User: The target is a winged helix-turn-helix domain-containing protein from Bacteroidales.
Target sequence: MKAKRAIYKLITSNPKVTTAQMADKLNISTRQVQKYLKRLTEQNLIVKEGSRINGSWKILDEEYTDFFGRI
Starting antibody Fv, VH then VL: VH: QVQLQQSGAELSKPGASVKMSCKASGYTSTNAFMHWIKQRPGQGLEWIGYIIPANGYTEYNQNFKDKATLTADKSSSTAYMELSSLTSEDSAVYYCARSDKSDVYWGQGTTLTVSS VL: DIQLTQSPSSLAVSAGDNVTMSCKSSQSLLDSVFKVELVAWYQQKPGQSPKLLIYWASKRESGVPDRFTGSGSGTDFTLTISRVQVEDLAIYYCHQAYDGTTFGGGTKLEIK

Folding the sequences together gives this model.
């Protein structure tokens, strides 16, 4: 919900943002951050690239209606 | 220009199942959400759920999780909704809808009549 | 679940009148991250699919006449139609995208 949209915004601002950085900025647990990242991935809104040691997030440029409020 | 073409009207018996389709044409993304909406005669709009054709991910309104099953075939740009265990309460027009950055597109609706 | 309550359920007016209709939400629809109200208004004319008029509570969709005005914040939202025309005969639905998707029960506008 709110935290999910906030995580999406943090990723657009910094594709290299870490789970710990997001948790700290949002004042929520890393487990909660991981839950929202999983939901965003399942919704095909983000994908993790370079999943080894220096992965970064990629925004999949899609019609994310929660983000735009049309439907 | 995106267009959504829905399958034709359905006449069904109580207890049966029906599967209807929504074919997207024009410049469409398989990553977009395809929503389904129910409207009973003289009633308001009721959101059923959505599917992301690119990976098959779905979310459902809790009221429909045991009624509707959403699937998609991205090679044909077609989304499907199956309604099971039909009752007269399922008699309605069913819409598919999606948006992009520019607009929201609605199908023309599929009318389902469930008669005893 | 977020509940949207629209009022009135119906109204009848003369062409040229101004009308106002209400949508009230069971919780705030302000997204504090993006600073937008996640509320839309749809118009459905008889025999047609719904058409988006307004999103983010007050932003007009392209091609929508400026006599359609959305306003409000938090839990209380309003659609105003100035100088109503015969073609505005429709049911108007509010819609939230804050958490899931919900439509209000609709306001039917008739022209006398």
């Amino acid at each position: 919900m709110k935290a999910k949209r906030a995580i999406y915004k943090l990723i657009t601002s910094n594709p290299k943002v870490t789970t710990a950085q997001m948790a700290d900025k949002l004042n929520i647990s890393t487990r909660q951050v991981q839950k929202y990242l999983k939901r965003l991935t399942e919704q095909n809104l983000i994908v993790k690239e370079g999943s080894r040691i220096n992965g970064s997030w990629k925004i999949l440029d899609e019609e994310y209606t929660d983000f735009f409020g049309r439907i | 220009q995106v267009q959504l073409q829905q399958s034709g009207a359905e006449l069904s018996k109580p207890g049966a199942s029906v599967k209807m389709s929504c074919k997207a044409s024009g410049y469409t993304s398989t990553n977009a959400f395809m929503h389904w909406i129910k409207q009973r005669p003289g009633q308001g709009l009721e959101w059923i759920g959505y599917i992301i054709p690119a990976n098959g991910y779905t979310e459902y309104n809790q009221n429909f999780k045991d009624k509707a099953t959403l699937t998609a075939d991205k090679s044909s740009s077609t989304a499907y909704m199956e309604l099971s265990s039909l009752t007269s309460e399922d008699s309605a027009v069913y819409y598919c809808a999606r948006s992009d950055k520019s607009d929201v597109y609605w199908g023309q609706g599929t009318t389902l009549t469930v008669s005893s | 679940d977020i509940q949207l309550t629209q009022s009135p359920s119906s109204l009848a007016v003369s062409a040229g009148d101004n009308v106002t209709m209400s949508c009230k939400s069971s919780q705030s629809l302000l997204d504090s991250v993006f600073k937008v109200e996640l509320v839309a208004w749809y118009q459905q004319k008889p025999g047609q699919s719904p058409k988006l008029l307004i999103y983010w509570a007050s932003k007009r969709e392209s091609g929508v006449p400026d006599r359609f005005t959305g306003s409000g914040s938090g839990t209380d939202f309003t659609l105003t139609i100035s100088r109503v025309q015969v073609e505005d005969l429709a049911i108007y639905y509010c819609h939230q995208a804050y958490d899931g998707t919900t439509f209000g029960g609709g306001t039917k506008l008739e022209i006398k």
Every structure and outcome discussed here comes from a structure prediction model; none is measured. Residues are numbered sequentially along each chain. The first mutant is VH S99E + VL F34Y + VL Y98D, touching CDR-H3, CDR-L1 and CDR-L3. How does it compare with the parent sequence?

Advisor: It is about level with the parent sequence as a predicted binder, so the parent stays. In VL, F34 packs on target R5 and K9. Y34 keeps that, reaches T65 and F68, and adds hydrogen bonds to the backbone of R5 and K9. VL Y98 packs on M1, while D98 forms salt bridges with K2 and R5. VH S99 makes only slight contact with T65 and I71, whereas E99 lies against F67 and I71. An acid beside such greasy residues may offset gains in VL, but the mutations came together, so that is only an inference.

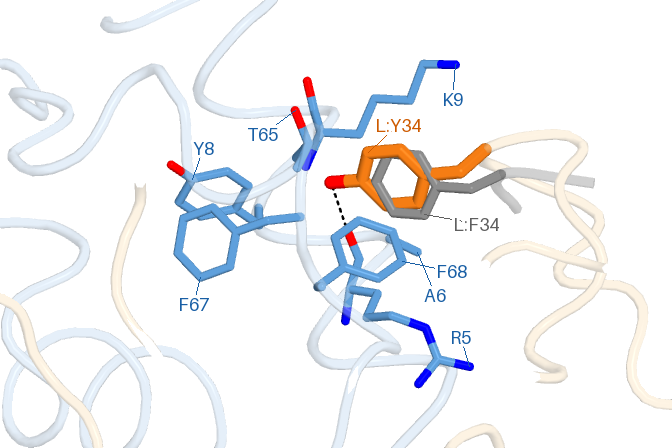
Close-up of VL F34Y near target R5, K9, T65 and F68, with the old side chain in gray, the new one in orange and the target's residues in blue. In every panel, a dashed line is a polar contact in that particular model; some don't hold up in repeat predictions, and the text doesn't count them.

User: What about VL L38N + VL H95L, in CDR-L1 and CDR-L3?

Advisor: This mutant is a poorer predicted binder, and the parent sequence is kept. L38 only brushes R5 and G69, while H95 packs on I71 of the target. Neither new side chain is placed with confidence, so there are no new contacts to read. Polar N38 may suit the nearby nonpolar surface less well than leucine, but the pair doesn't show which mutation matters.

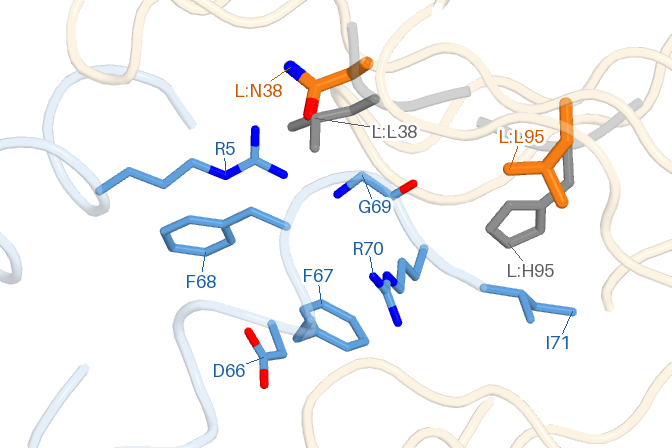
Close-up of VL L38N and H95L near target R5, F68, G69 and I71.

User: Next, two CDR-H3 mutations: VH D100Y + VH K101Q.

Advisor: The score barely separates this mutant from the parent sequence, which stays in place. D100 has a marginal contact with target R70, and Y100 has no lasting one. K101 grazes E63 and R70; Q101 still grazes E63. Since little was touching to begin with, little is likely to be lost.

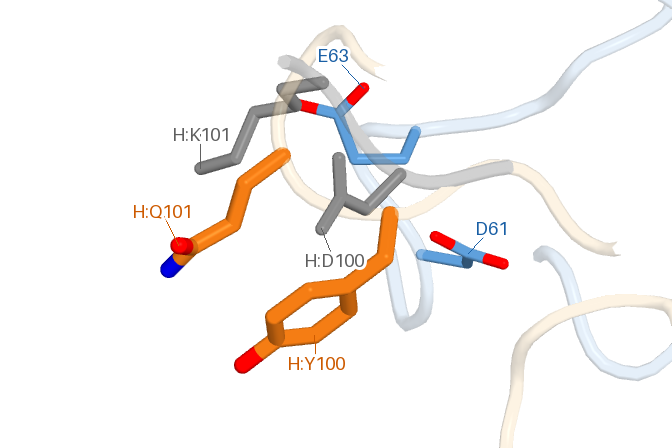
Close-up of VH K101Q and D100Y near target D61 and E63.

User: Now VH A54V + VL F34Y + VL Y98D. The VL pair is the one from the first mutant, and A54 sits in CDR-H2.

Advisor: This one is a better predicted binder and becomes the new parent sequence. VH A54 hardly meets target N44, while the larger V54 packs on it. VL Y34 again packs on R5, K9, T65 and F68 and hydrogen-bonds to the backbone of R5, and D98 forms a salt bridge with R5. The first mutant had the same VL pair with S99E in place of A54V, so the difference between the two lies in those VH mutations. Whether V54 helps or E99 hurts is still open.

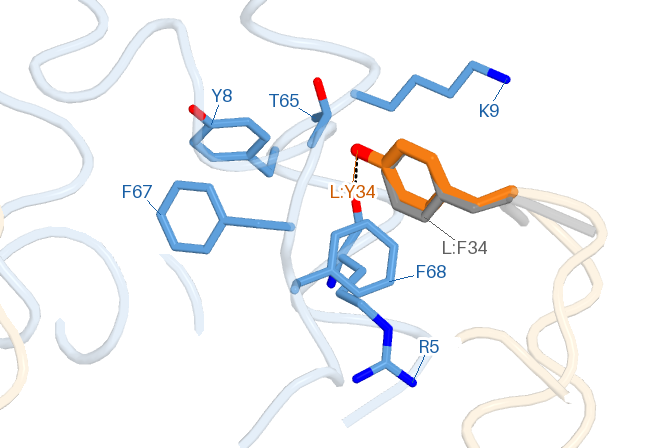
Close-up of VL F34Y near target R5, K9, T65 and F68.

User: Take VH Y50Q + VH N55Q + VH D103F. The first two are in CDR-H2, the third in CDR-H3.

Advisor: It is inferior by the score, and the parent sequence remains. Y50 hydrogen-bonds to target Q43, and N55 hydrogen-bonds to the backbone of E42; D103 has no steady contact. The model can't settle any of the three replacements. Glutamine can also hydrogen-bond, but it is longer than asparagine and lacks tyrosine's ring, so it may not fill either role.

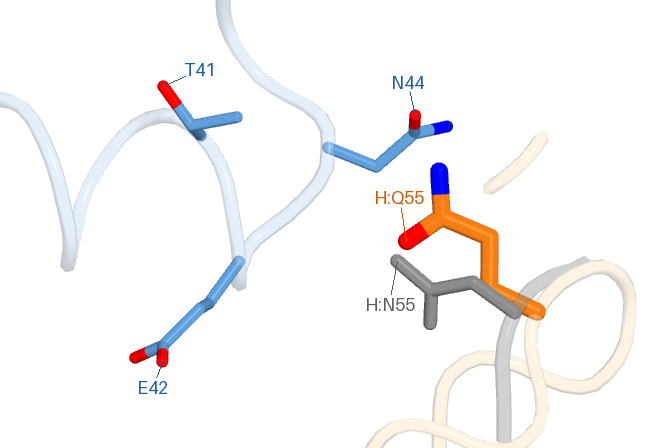
Close-up of VH N55Q near target T41, E42 and N44, with the variant laid onto the earlier design's pose.

User: And VH N55Y + VL L38E?

Advisor: A much poorer predicted binder; the parent sequence is unchanged. N55 still hydrogen-bonds to the backbone of target E42, and L38 now packs on F68. Both replacements lack a reliable position. A charged E38 is a plausible misfit beside F68, and a bulky Y55 may not fit where asparagine did, though their shares can't be separated.

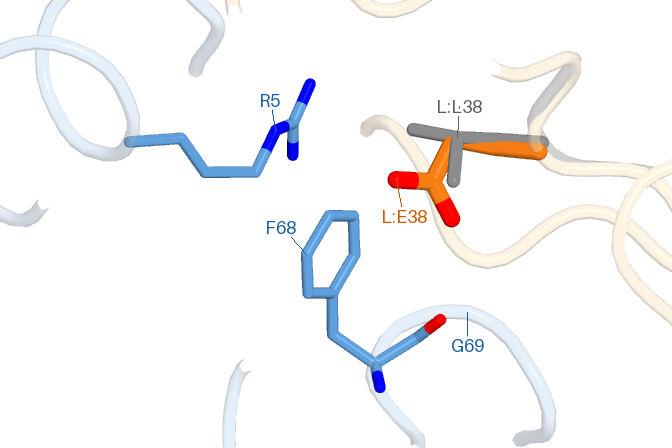
Close-up of VL L38E near target R5, F68 and G69, with the variant laid onto the earlier design's pose.

User: If position 38 prefers a nonpolar side chain, how does VH S99T + VL L38F do?

Advisor: It is a poorer predicted binder than the parent sequence, which is retained. F38 actually touches more of the target, packing on R5, F67, F68 and G69. T99 gains a hydrogen bond to T65 where S99 packed on F67. Elsewhere, VH V104 no longer packs on I71 and VL Y34 no longer packs on T65. More local contact doesn't mean a better prediction, and the contacts don't say which mutation is at fault.

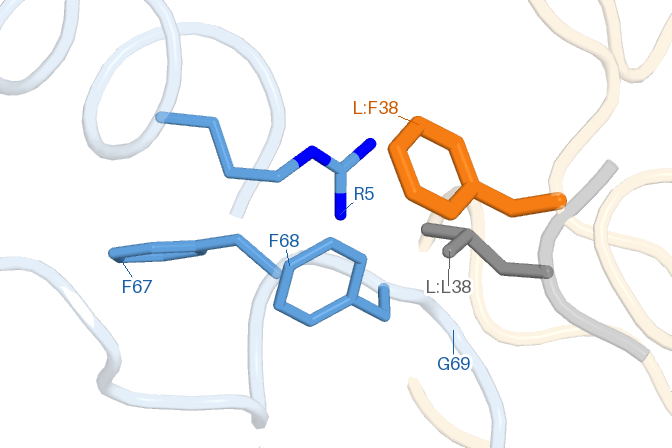
Close-up of VL L38F near target R5, F67, F68 and G69.

User: VH E59Q + VL A97Q, in CDR-H2 and CDR-L3?

Advisor: By the score this mutant is inferior, so the parent sequence carries on. E59 makes a salt bridge with target R39; uncharged Q59 makes no steady contact. A97 packs on G69, while Q97 packs on R70 and hydrogen-bonds to the backbone of I71. VH V104 loses its packing on R70. The lost charge pair is a plausible cost, but Q97 could share the blame.

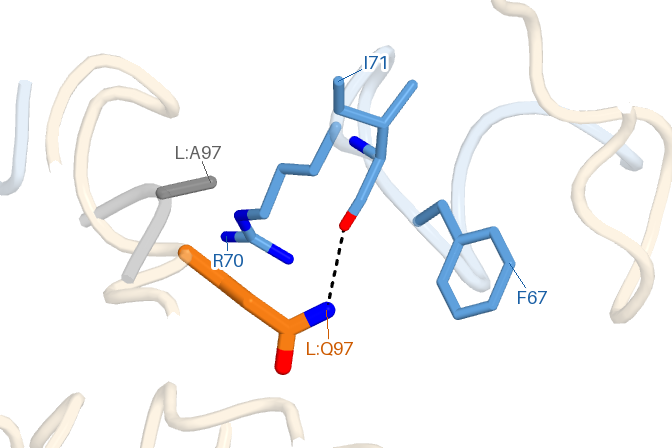
Close-up of VL A97Q near target F67, R70 and I71, with the old binder laid onto the new pose.

User: How about VH V104I + VL L38Y, in CDR-H3 and CDR-L1?

Advisor: This is a poorer predicted binder, and the parent sequence holds. V104 packs on target R70 and I71, and L38 on F68. Neither I104 nor Y38 has a trustworthy placement. Both new side chains are larger, so crowding is possible, but the model shows no contacts that would confirm it.

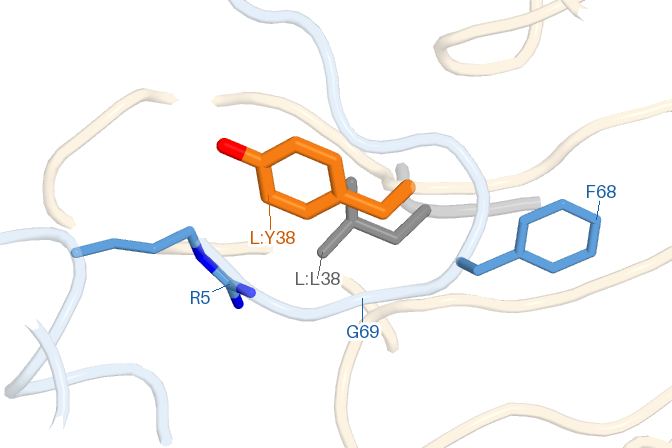
Close-up of VL L38Y near target R5, F68 and G69.

User: Then VH N55R + VL D99Y, with D99 in CDR-L3.

Advisor: The parent sequence stays, because this mutant is inferior by the score. R55 packs on target N44 but gives up N55's hydrogen bond to the backbone of E42. Y99 packs on K2, where D99 only skims M1. VH K101 also loses a salt bridge with E63. The missing hydrogen bond at 55 may matter, though the second mutation clouds the reading.

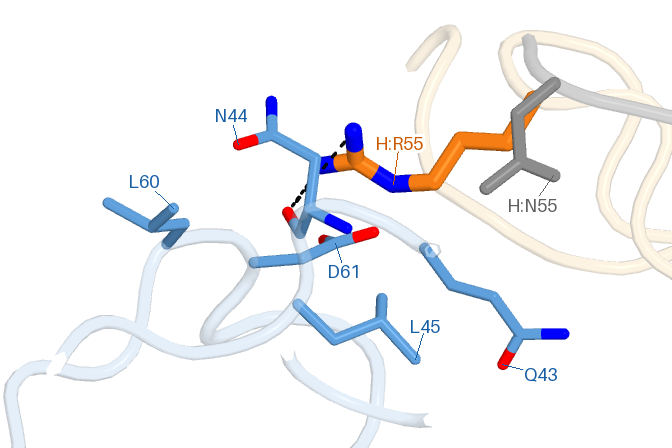
Close-up of VH N55R near target Q43, N44, L45 and D61, with the old binder laid onto the new pose.

User: VL Y34F + VL D98Y puts both VL positions back to their starting residues while VH keeps V54. What happens?

Advisor: It is a poorer predicted binder, and the parent sequence is kept. F34 still packs on target R5, K9 and F68 but loses T65 and the hydrogen bond to the backbone of R5. Y98 keeps a backbone hydrogen bond to R5 without D98's salt bridge. This is a useful test: with V54 present, the Y34 and D98 pair is predicted to help, probably through its added polar contacts. It doesn't divide the credit between them.

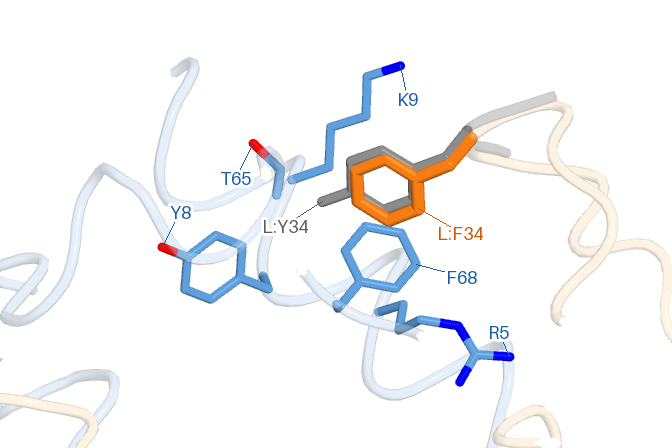
Close-up of VL Y34F near target R5, K9, T65 and F68.

User: VH P53L + VH S99E + VL D98F, in CDR-H2, CDR-H3 and CDR-L3?

Advisor: The prediction is poorer, and the parent sequence is not replaced. P53 has no steady target contact, S99 packs on F67, and D98 pairs with R5. None of the three new side chains is confidently positioned. Phenylalanine can't form D98's salt bridge, which is one likely cost among several possible ones.

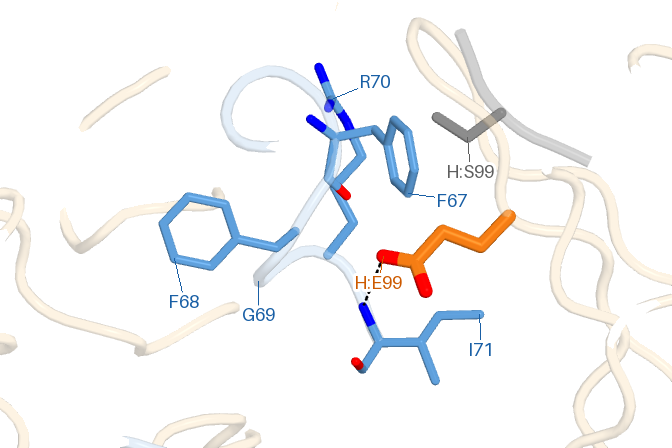
Close-up of VH S99E near target F67, F68, G69 and I71.

User: VL Y34F + VL H95V leaves D98 alone. Does that fare differently?

Advisor: No, it too is inferior by the score to the parent sequence, which remains. F34 again loses T65 and the hydrogen bond to the backbone of R5. H95 packs on target I71, but the smaller V95 only just reaches it. Both changes remove contact, so either or both could contribute.

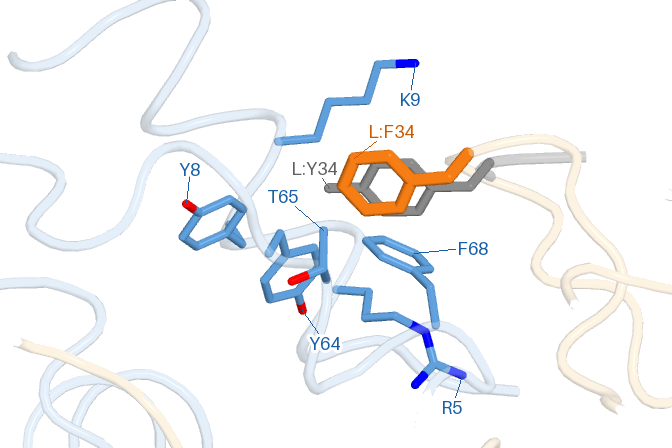
Close-up of VL Y34F near target R5, K9, Y64, T65 and F68.

User: Consider VH N55K + VL Y34G + VL D98Y.

Advisor: It is a poorer predicted binder, so the parent sequence stands. K55 keeps the hydrogen bond to the backbone of target E42 and also packs on E42 and N44. G34 has no side chain to pack, and is left with a faint contact to K9. Y98 loses the salt bridge with R5. The emptied space at 34 is a likely cost, though not an isolated one.

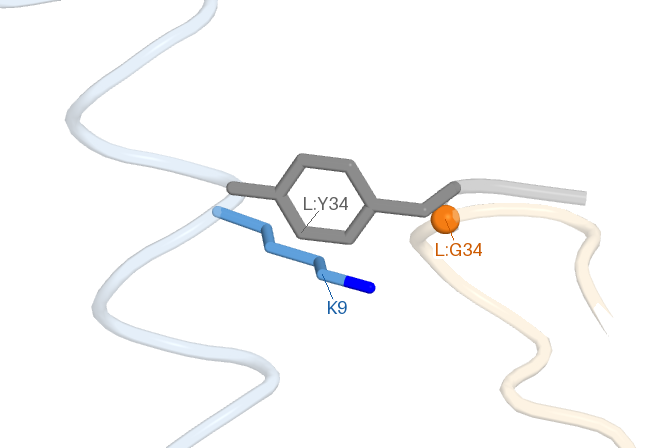
Close-up of VL Y34G near target K9, with the old binder laid onto the new pose.

User: VH N31E + VH V54Y + VL W56R changes CDR-H1, CDR-H2 and CDR-L2. The result?

Advisor: Inferior by the score; the parent sequence is kept. N31 packs on target D61, while E31 makes only weak contact there, and two acids are likely to repel. Y54 still packs on N44. R56 keeps W56's hydrogen bond to the backbone of F68 but loses its packing on D66. No single mutation can be singled out.

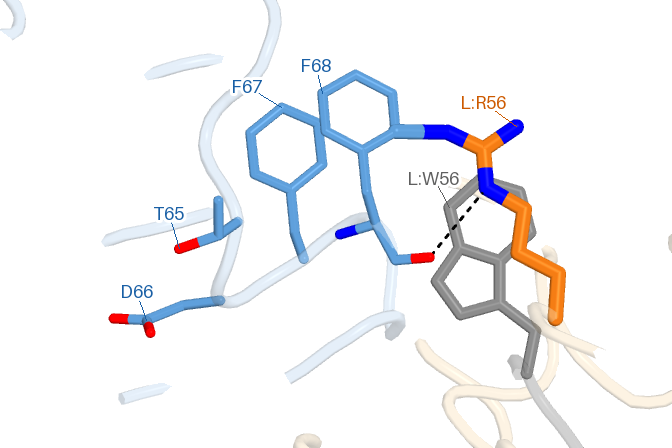
Close-up of VL W56R near target T65, D66, F67 and F68.

User: VH F33W + VH D103G + VL V33A: one residue in CDR-H1, one in CDR-H3, one in CDR-L1.

Advisor: This mutant is a better predicted binder and becomes the parent sequence. In VH, F33 packs on target Q43; W33 also packs on L45 and hydrogen-bonds to the backbone of Q43. VL A33 gives up packing on K9 but keeps A6 and the backbone hydrogen bond to K9. Position 103 has no steady contact either way. The larger, hydrogen-bonding tryptophan is the most visible gain, but the mutations are not tested apart.

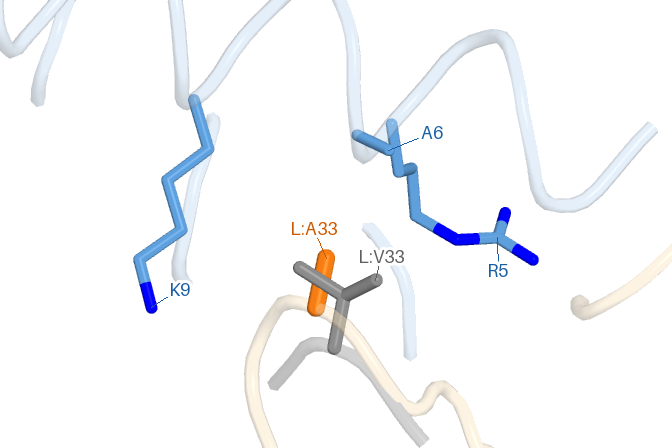
Close-up of VL V33A near target R5, A6 and K9.

User: On that parent, VL D98T + VL D99E, both in CDR-L3?

Advisor: It is superior by the score and is the new parent sequence. T98 loses the salt bridge with target R5 but keeps the backbone hydrogen bond to it. D99 packs on M1, while the longer E99 hydrogen-bonds to the backbone of M1. That new bond may outweigh the lost charge pair, so an acid at 98 seems dispensable here, at least with E99 alongside.

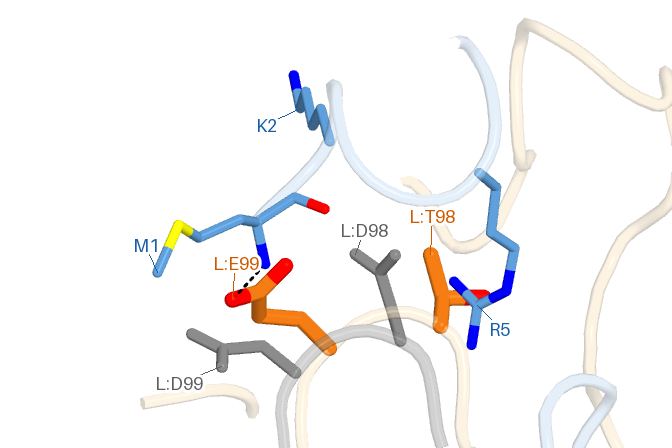
Close-up of VL D98T and D99E near target M1, K2 and R5.

User: And VH W33N + VL Y34D + VL A97Y?

Advisor: It is a far poorer predicted binder, and the parent sequence remains. N33 loses W33's packing on target Q43, L45 and D66. D34 gains salt bridges with R5 and K9 but loses Y34's packing on Y64 and F68. Y97 packs on F67, G69 and R70, and the whole binding pose shifts. Charge pairing at 34 apparently doesn't make up for losing two aromatic side chains, though Y97 may also contribute.

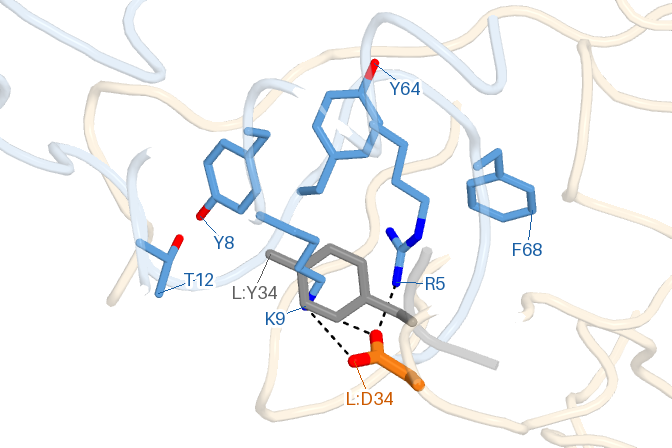
Close-up of VL Y34D near target R5, K9, Y64 and F68.

User: Which sequence is the overall best, and what separates it from the start?

Advisor: The best is the parent sequence from the D98T + D99E step. It carries A54V, F33W and D103G in VH, and F34Y, V33A, Y98T and D99E in VL. It is a far better predicted binder than the start, though its modelled interface is only moderately confident.
Final design, VH then VL: VH: QVQLQQSGAELSKPGASVKMSCKASGYTSTNAWMHWIKQRPGQGLEWIGYIIPVNGYTEYNQNFKDKATLTADKSSSTAYMELSSLTSEDSAVYYCARSDKSGVYWGQGTTLTVSS VL: DIQLTQSPSSLAVSAGDNVTMSCKSSQSLLDSAYKVELVAWYQQKPGQSPKLLIYWASKRESGVPDRFTGSGSGTDFTLTISRVQVEDLAIYYCHQATEGTTFGGGTKLEIK

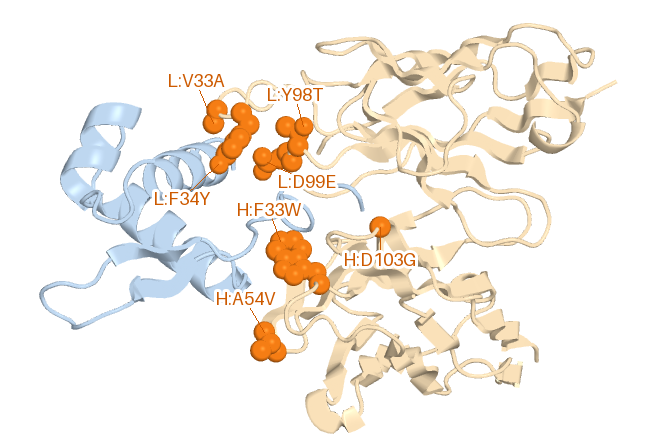
The whole final complex, with the target in pale blue, the binder in pale orange and the side chains that differ from the start as orange spheres.

User: So what does this target want from a binder?

Advisor: The predictions favor aromatic side chains that can also hydrogen-bond at two places. VL Y34 lies against target R5, K9, Y64 and F68; phenylalanine, glycine and aspartate there all came with poorer predictions. VH W33 covers Q43, L45 and D66, and asparagine there was part of a far poorer mutant.

In CDR-H2, they favor keeping VH N55, which hydrogen-bonds to the backbone of E42. Glutamine, tyrosine, arginine and lysine all appeared in poorer mutants, even though lysine kept that bond. Valine at VH 54 sits well against N44, but its own share is unproven.

Near the target's F68 and I71, the safer choice is to keep VL L38 and H95. Polar, charged and aromatic replacements for L38 all did worse in combination, as did leucine and valine for H95. VL A97, against G69, is best left small: glutamine and tyrosine both came with losses.

For the target's basic residues, VL D31 pairs with R5 and VL E61 with R70. Neither was varied, so their value is inferred from contacts alone. At the end of CDR-L3, T98 with E99 is favored, as a pair.

What to avoid is trading a well-packed side chain for a new charge or simply a bigger group. Extra contacts came with poorer predictions more than once. Most mutations were tested in groups, so these are leanings, and whether any of these designs truly binds is unknown.